Mutating a minibinder against a Sulfolobaceae ferredoxin subunit

The target is the ferredoxin subunit of nitrite reductase and ring-hydroxylating dioxygenase from Sulfolobaceae.

Target sequence: MPWYKRIINQIITADQLFHFYIPVSGLKSVIVDRPEMRVGEKKKVLIGDKEILLFYLGGDRYLAFDSKCPHLGCDLSKVGVLIREELVCQCHFSHFSVVDGRPIKGASKRPIRVYPVKVEGGKLILG

Starting binder, the first lead: PSEDDDRELTEEQWRERYDFMQSVLGVPLALSVEEFRENMLKSPEHRRYMREDYPEVREFFERNR

This is the structural model for those sequences.
């Protein structure tokens, strides 16, 4: 199973908490039309008040992150690159895991937000 | 000195660092050499992080001292 599908499957869902007491207020799923992208293309999309960086990997595979580097706010739609399983900001060479956004090396000591992506019909569900 | 005082580097030394980082990453940088220099100078602590987190960078500086 590809590693990105494991991320999606391992995300704690609000349903687990809603069954018992109250909704998990921190998780928000957003549904957008599936954008037309070439394999390897990146695109900044505005969803609500968030600028999200989307990478298309082919098939139903996407990666989604905050569009700004957590170090000093560099625009990753311009200077972000995927190298193997890492998102790399070229401003100060921060490397982030595409799995959970944890800083691997470089300037940033803060993680980047990773948004799980699920494809259903002609839509992306970003959570 | 042998420290990372990037403000005193020549334009040629900045290009050498730029070219070296492209070789370390294996991809062309989306920044110009001037933008690269500006970003490196904006974050003084990045000099330490670059050497600590990139053994190749550390070896480069030790070889070219």
């Amino acid at each position: 199973m590809p590693w990105y599908k494991r991320i999606i499957n391992q995300i704690i869902t609000a349903d687990q908490l809603f069954h018992f007491y109250i909704p998990v207020s921190g998780l928000k799923s957003v549904i957008v039309d599936r954008p037309e992208m070439r394999v390897g293309e990146k695109k900044k999309v505005l969803i609500g008040d968030k600028e999200i960086l989307l990478f298309y990997l082919g098939g139903d595979r996407y990666l989604a992150f905050d569009s700004k580097c957590p170090h000093l706010g560099c625009d990753l739609s311009k200077v972000g690159v995927l190298i193997r399983e890492e998102l790399v900001c070229q401003c100060h060479f921060s490397h982030f895991s595409v799995v959970d956004g944890r800083p691997i090396k470089g300037a940033s000591k803060r993680p980047i937000r990773v948004y799980p992506v699920k494809v259903e019909g002609g839509k992306l569900i970003l959570g | 000195p042998s420290e990372d005082d990037d403000r005193e580097l020549t334009e040629e030394q900045w290009r050498e660092r730029y070219d070296f980082m492209q070789s370390v990453l294996g991809v062309p940088l989306a920044l110009s050499v001037e933008e690269f220099r500006e970003n490196m100078l904006k974050s003084p602590e990045h000099r330490r992080y670059m050497r600590e987190d990139y053994p190749e960078v550390r070896e480069f500086f030790e070889r070219n001292r």

Nothing here is measured; all structures and outcomes are computed predictions.

1. Problem: Binder Leu29 packs against target Gln90 and Phe93, and binder Met50 against Phe93. What is the predicted effect of L29E with M50L on binding? Solution: Strongly negative, so the starting design remains the current lead. The mutant has no reliable pose. A charge beside Phe93 may be costly, or branched leucine may fit poorly; the two cannot be separated.

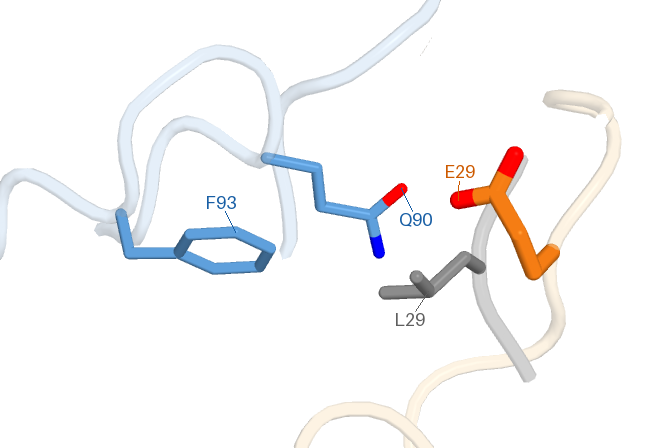
L29E, overlaid on the earlier pose near target Gln90 and Phe93, with the old side chain gray, the new one orange and target residues blue. These views use one predicted model apiece and draw its polar contacts as dashes; the text goes by what most predictions agree on, which may be fewer bonds.

2. Problem: Binder Met21, in helix 2, touches target Phe93, and binder loop residue Ser43 touches target His92. Which way does predicted binding move with M21L and S43P? Solution: Sharply downward, and the current lead stays. No dependable pose emerges. Proline could distort the loop, though leucine may also contribute.

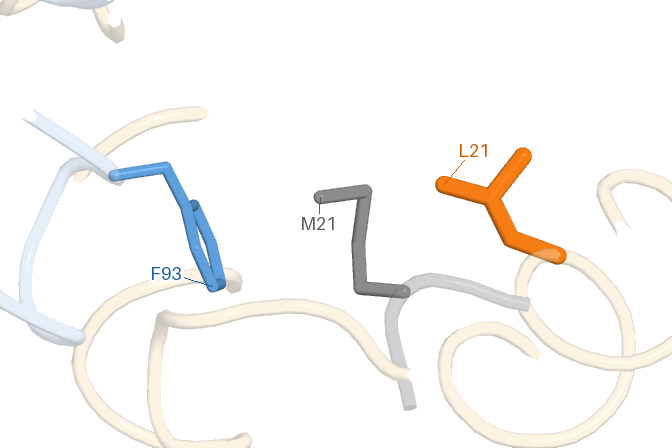
M21L, overlaid on the earlier pose beside target Phe93.

3. Problem: Binder Leu29 rests on target Gln90 and Phe93, while binder Tyr54 hydrogen-bonds to target His95 and touches Lys105. Do L29Y and Y54F tighten or loosen modelled binding? Solution: They tighten it, and both carry forward. Tyr29 keeps leucine's contacts and, like binder Pro28, gains a hydrogen bond to Gln90, in its case to the backbone. Phe54 packs against target Phe93, His95, Lys105 and Gly106. Either the added bonding or the broader packing could explain the gain.

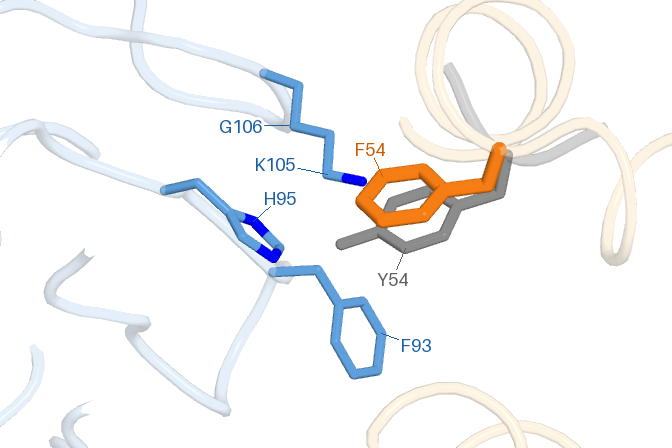
Y54F among target Phe93, His95, Lys105 and Gly106, with the old binder overlaid on the new pose.

4. Problem: Binder Met21 lies against target Phe93. Is the M21A mutant expected to bind worse? Solution: Yes, worse, so the current lead stands. The pose becomes uncertain. Alanine is probably too short to cover the aromatic ring as methionine does.

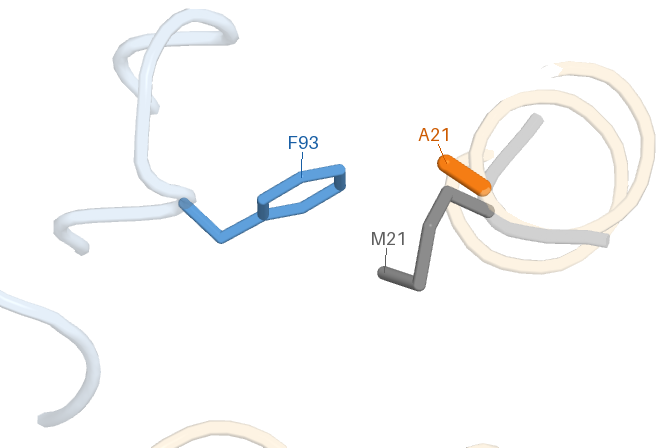
M21A beside target Phe93.

5. Problem: Binder Pro28 hydrogen-bonds through its backbone to target Gln90. Does P28N reduce the binder's predicted hold? Solution: Yes, greatly, and the mutation is dropped. The mutant cannot be placed with confidence. Asparagine offers the same backbone carbonyl, so proline's value may lie in stiffening the loop.

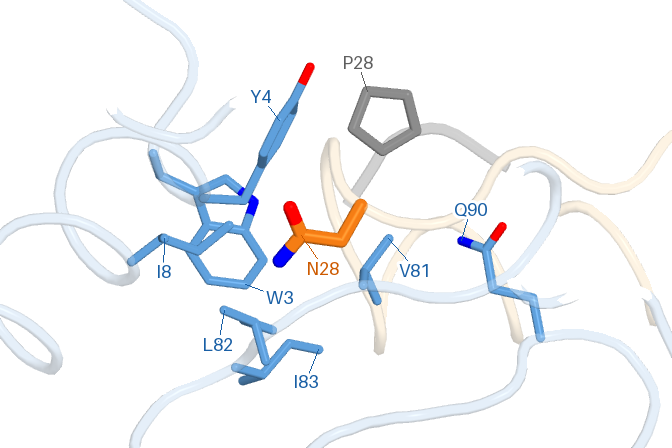
P28N, overlaid on the earlier pose near target Val81, Leu82, Ile83 and Gln90.

6. Problem: Binder Tyr18, in helix 2, has no lasting target contact, and binder Ser43 touches target His92. Are Y18R and S43D together positive, negative or null for predicted affinity? Solution: Positive, most likely, and this mutant becomes the current lead. Asp43 packs against and hydrogen-bonds to target His71, while Arg18 makes no steady contact. A salt bridge from binder Glu35 to target Lys78 disappears. A carboxylate suits histidine, making Asp43 the likelier contributor, though it is not tested alone.

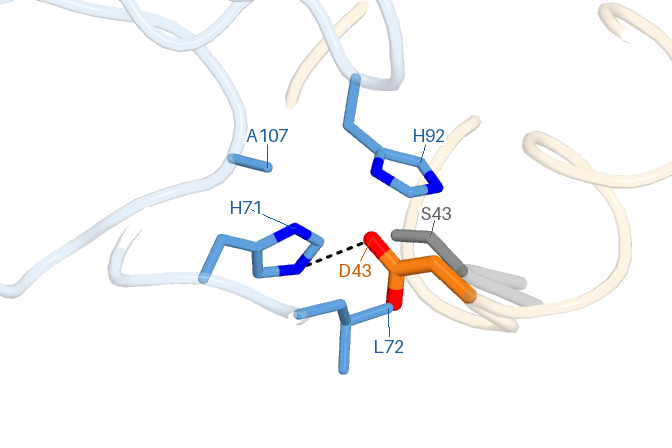
S43D near target His71, Leu72, His92 and Ala107.

7. Problem: Binder Leu31 packs against target Val79 and Cys91, and binder Asp43 bonds to target His71. What is the predicted effect of L31M with D43S? Solution: Negative, and neither is kept. Met31 retains leucine's partners, but Ser43 returns to target His92. Losing the His71 bond plausibly explains the decline, although methionine could share the blame.

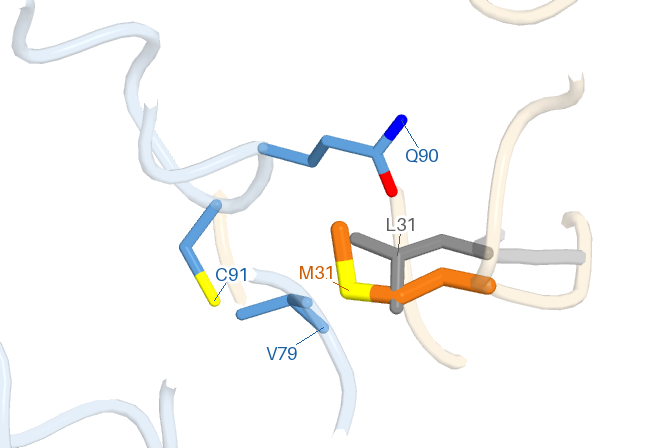
L31M near target Val79, Gln90 and Cys91.

8. Problem: Binder loop residue Val27 touches target Ile83. In which direction does V27Y move computed binding? Solution: Downward, leaving the current lead in place. Tyr27 reaches both Val81 and Ile83 on the target's strand, but binder Leu25 loses Ile83. The bulky ring may crowd out its neighbour.

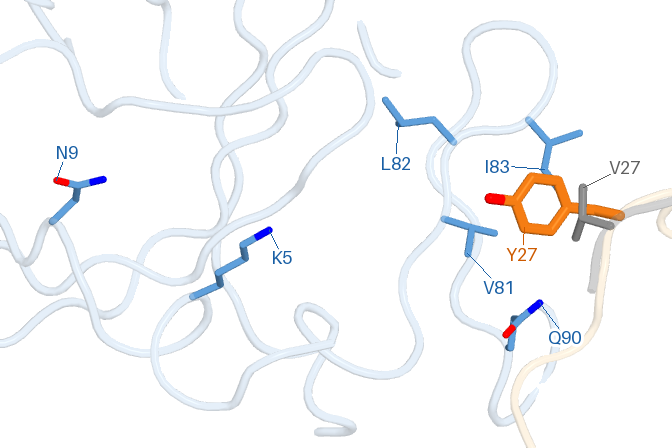
V27Y near target Val81, Leu82, Ile83 and Gln90.

9. Problem: Binder Gly26, just after helix 2, has no steady target partner. With G26E, is predicted binding tightened or loosened? Solution: Loosened, by the look of it, so glycine stays. Glu26 forms a salt bridge with target Arg84 and binder Val27 gains target Val81, yet binder Leu25 again leaves Ile83. The turn may need backbone angles that glycine adopts most easily.

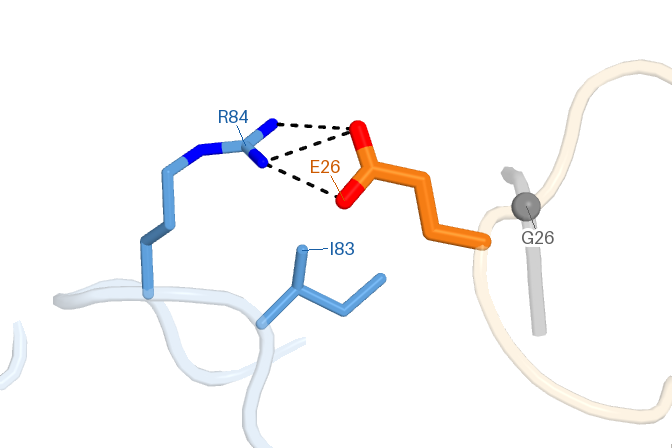
G26E near target Ile83 and Arg84.

10. Problem: Binder Phe54 sits against target Phe93, His95, Lys105 and Gly106. Is the F54Y mutant predicted to bind worse? Solution: Yes, worse, and Phe54 is retained. Tyr54 hydrogen-bonds to His95 and the Phe93 backbone but no longer packs against His95 or Gly106. This lone reversal suggests that close packing is worth more here than the hydroxyl's bonds.

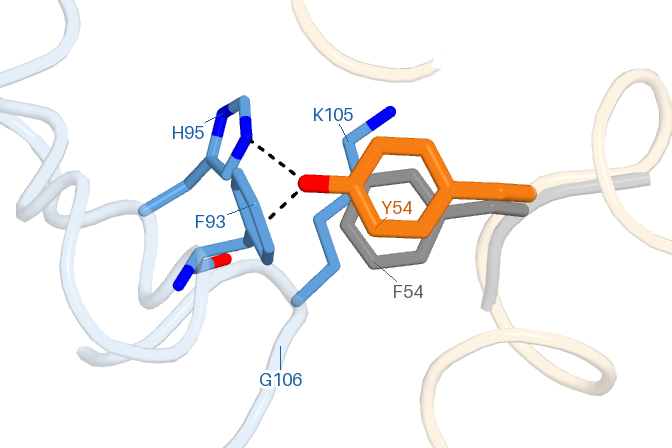
F54Y among target Phe93, His95, Lys105 and Gly106.

11. Problem: Binder Met40, in helix 3, packs against target His92 and Phe93. Does M40S weaken the modelled hold? Solution: No, the hold becomes firmer, making this the current lead. Ser40 has no steady contact, but binder His46 now meets His92 and Phe93, and binder Lys42 reaches target Leu72, although binder Tyr49 leaves His92. The smaller side chain seems to make room for its neighbours.

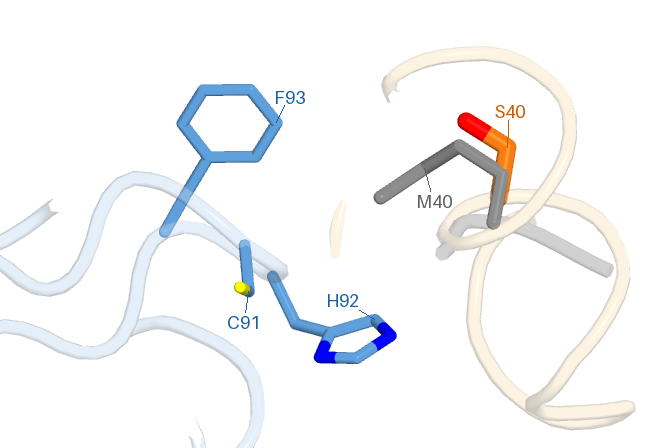
M40S near target Cys91, His92 and Phe93.

12. Problem: Binder Asp53, in helix 4, touches target Lys105 and hydrogen-bonds to the Gly106 backbone. How does D53H rate for predicted affinity? Solution: Strongly negative, most likely, so Asp53 stays. No trustworthy pose remains. Histidine is bulkier and lacks the negative charge that probably suits both the lysine and the backbone amide.

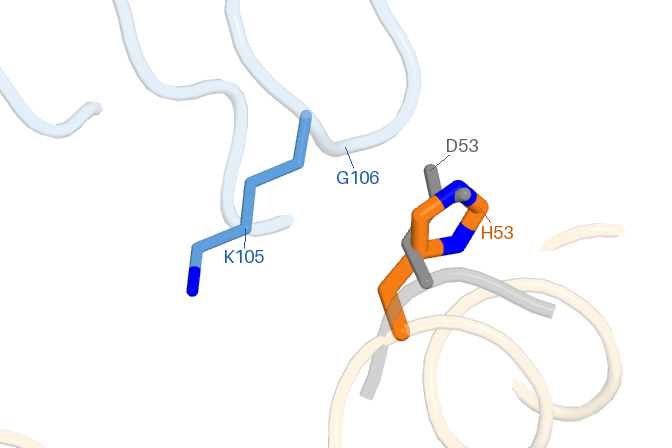
D53H near target Lys105 and Gly106.

13. Problem: Binder Tyr29 bonds to the target's Gln90 backbone and packs against Gln90 and Phe93; binder His46 touches target His92 and Phe93. What is the expected effect of Y29F with H46Y on binding? Solution: Strongly negative, and both are discarded. Phe29 keeps the packing without the bond, Tyr46 makes no steady contact, and binder Asn39 stops packing against His92. Either mutation could be responsible, and the restored salt bridge from binder Glu35 to target Lys78 does not compensate.

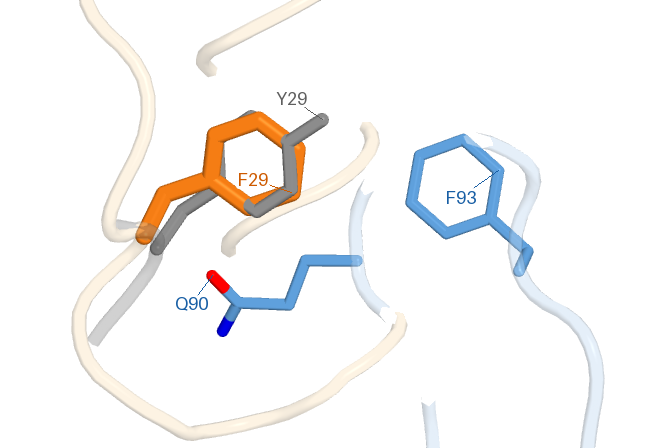
Y29F beside target Gln90 and Phe93.

14. Problem: Neither Ser40 nor Arg48, in the binder's helices 3 and 4, steadily touches the target. Where does predicted binding go with S40M and R48K? Solution: Downward, so the current lead holds. Lys48 makes no lasting contact, while Met40 regains target His92 and Phe93. Binder Asn39 and His46 lose their packing against His92, and binder Lys42 leaves target Leu72. This fits the idea that methionine obstructs its neighbours, though R48K may contribute.

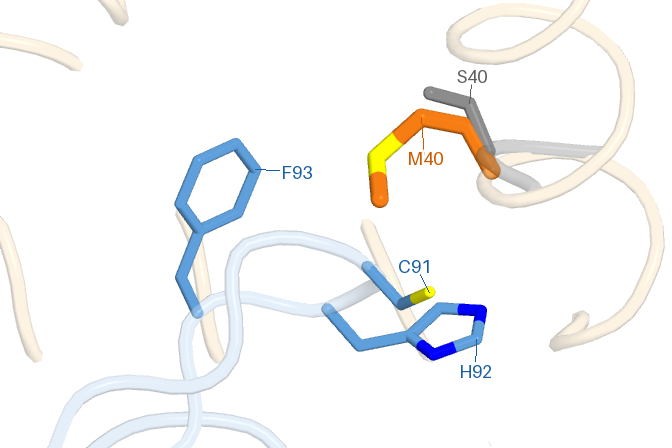
S40M near target Cys91, His92 and Phe93.

15. Problem: Binder Leu31 covers target Val79 and Cys91, and binder Phe54 meets target Phe93, His95, Lys105 and Gly106. Do L31E and F54V tighten or loosen computed binding? Solution: They loosen it greatly, and neither carries forward. The binder's position is unresolved. Glutamate puts charge on a nonpolar patch and valine lacks the ring's reach; either could be damaging.

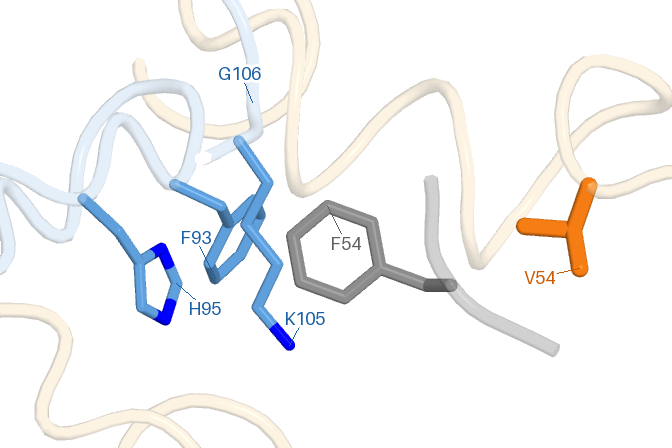
F54V, overlaid on the earlier pose among target Phe93, His95, Lys105 and Gly106.

16. Problem: Binder Met21 and Tyr29 both touch target Phe93, and Tyr29 also packs against and bonds to Gln90. Is the mutant with M21L and Y29S expected to bind worse? Solution: Yes, far worse, so the current lead is unchanged. Leu21 still reaches Phe93, but Ser29 only grazes Gln90, and binder Pro28 loses its bond there. Losing the ring is the likelier cause, though M21L is never tested alone.

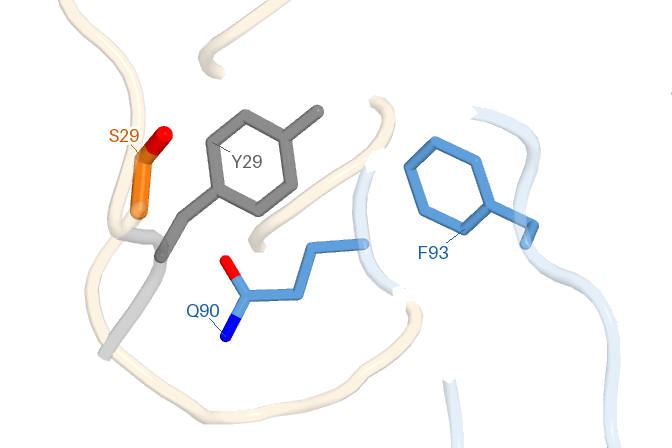
Y29S near target Gln90 and Phe93.

17. Problem: Binder Val27 rests on target Ile83, and binder Tyr29 engages target Gln90 and Phe93. Do V27A and Y29I reduce the predicted hold? Solution: Yes, the hold is reduced, and both are set aside. Ala27 hardly reaches Ile83, while Ile29 keeps Phe93 but loses Gln90. Both shorter side chains may contribute.

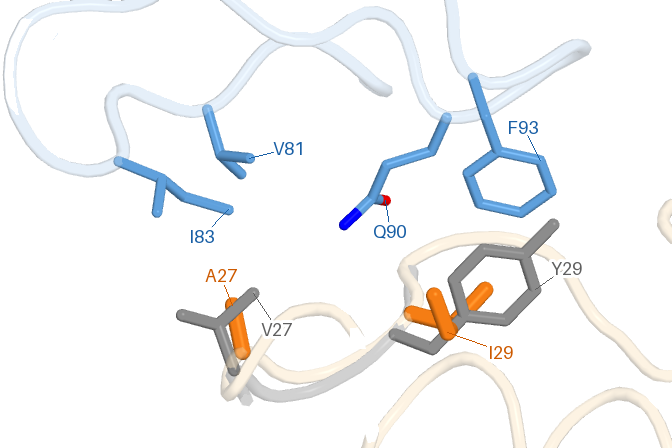
V27A and Y29I near target Val81, Ile83, Gln90 and Phe93.

The best design overall is mutant 11, carrying Y18R, L29Y, M40S, S43D and Y54F. Its modelled interface is confident, and it is predicted to bind far better than the starting design.

Final sequence: PSEDDDRELTEEQWRERRDFMQSVLGVPYALSVEEFRENSLKDPEHRRYMREDFPEVREFFERNR

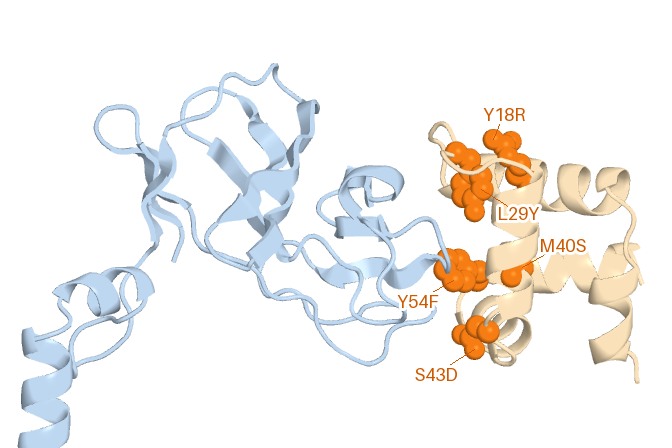
The final complex, with the target pale blue, the binder pale orange and side chains that differ from the start shown as orange spheres.

The predictions favor surrounding target Phe93 with nonpolar and aromatic side chains, here binder Met21, Leu25, Tyr29, Phe36, Met50 and Phe54. Position 54 does better with phenylalanine than tyrosine. Target Gln90 is held by the backbones of binder Pro28 and Ala30 and by Tyr29, whose individual benefit is never isolated. Modest hydrophobic residues at binder positions 27 and 31 suit target Ile83 and Val79, respectively.

Around target His71 and His92, the models favor Asp43 on the binder and a small residue at position 40, leaving room for Asn39 and His46. Binder Asp53 suits target Lys105 and Gly106, with binder Tyr49 covering Gly106 and Ala107.

The predictions argue against replacing binder Gly26, Pro28 or Asp53, trimming Met21 to alanine, or adding bulk at 27 or 40. Charge at 29 or 31 and proline at 43 also look unfavorable, though each appears only alongside another mutation.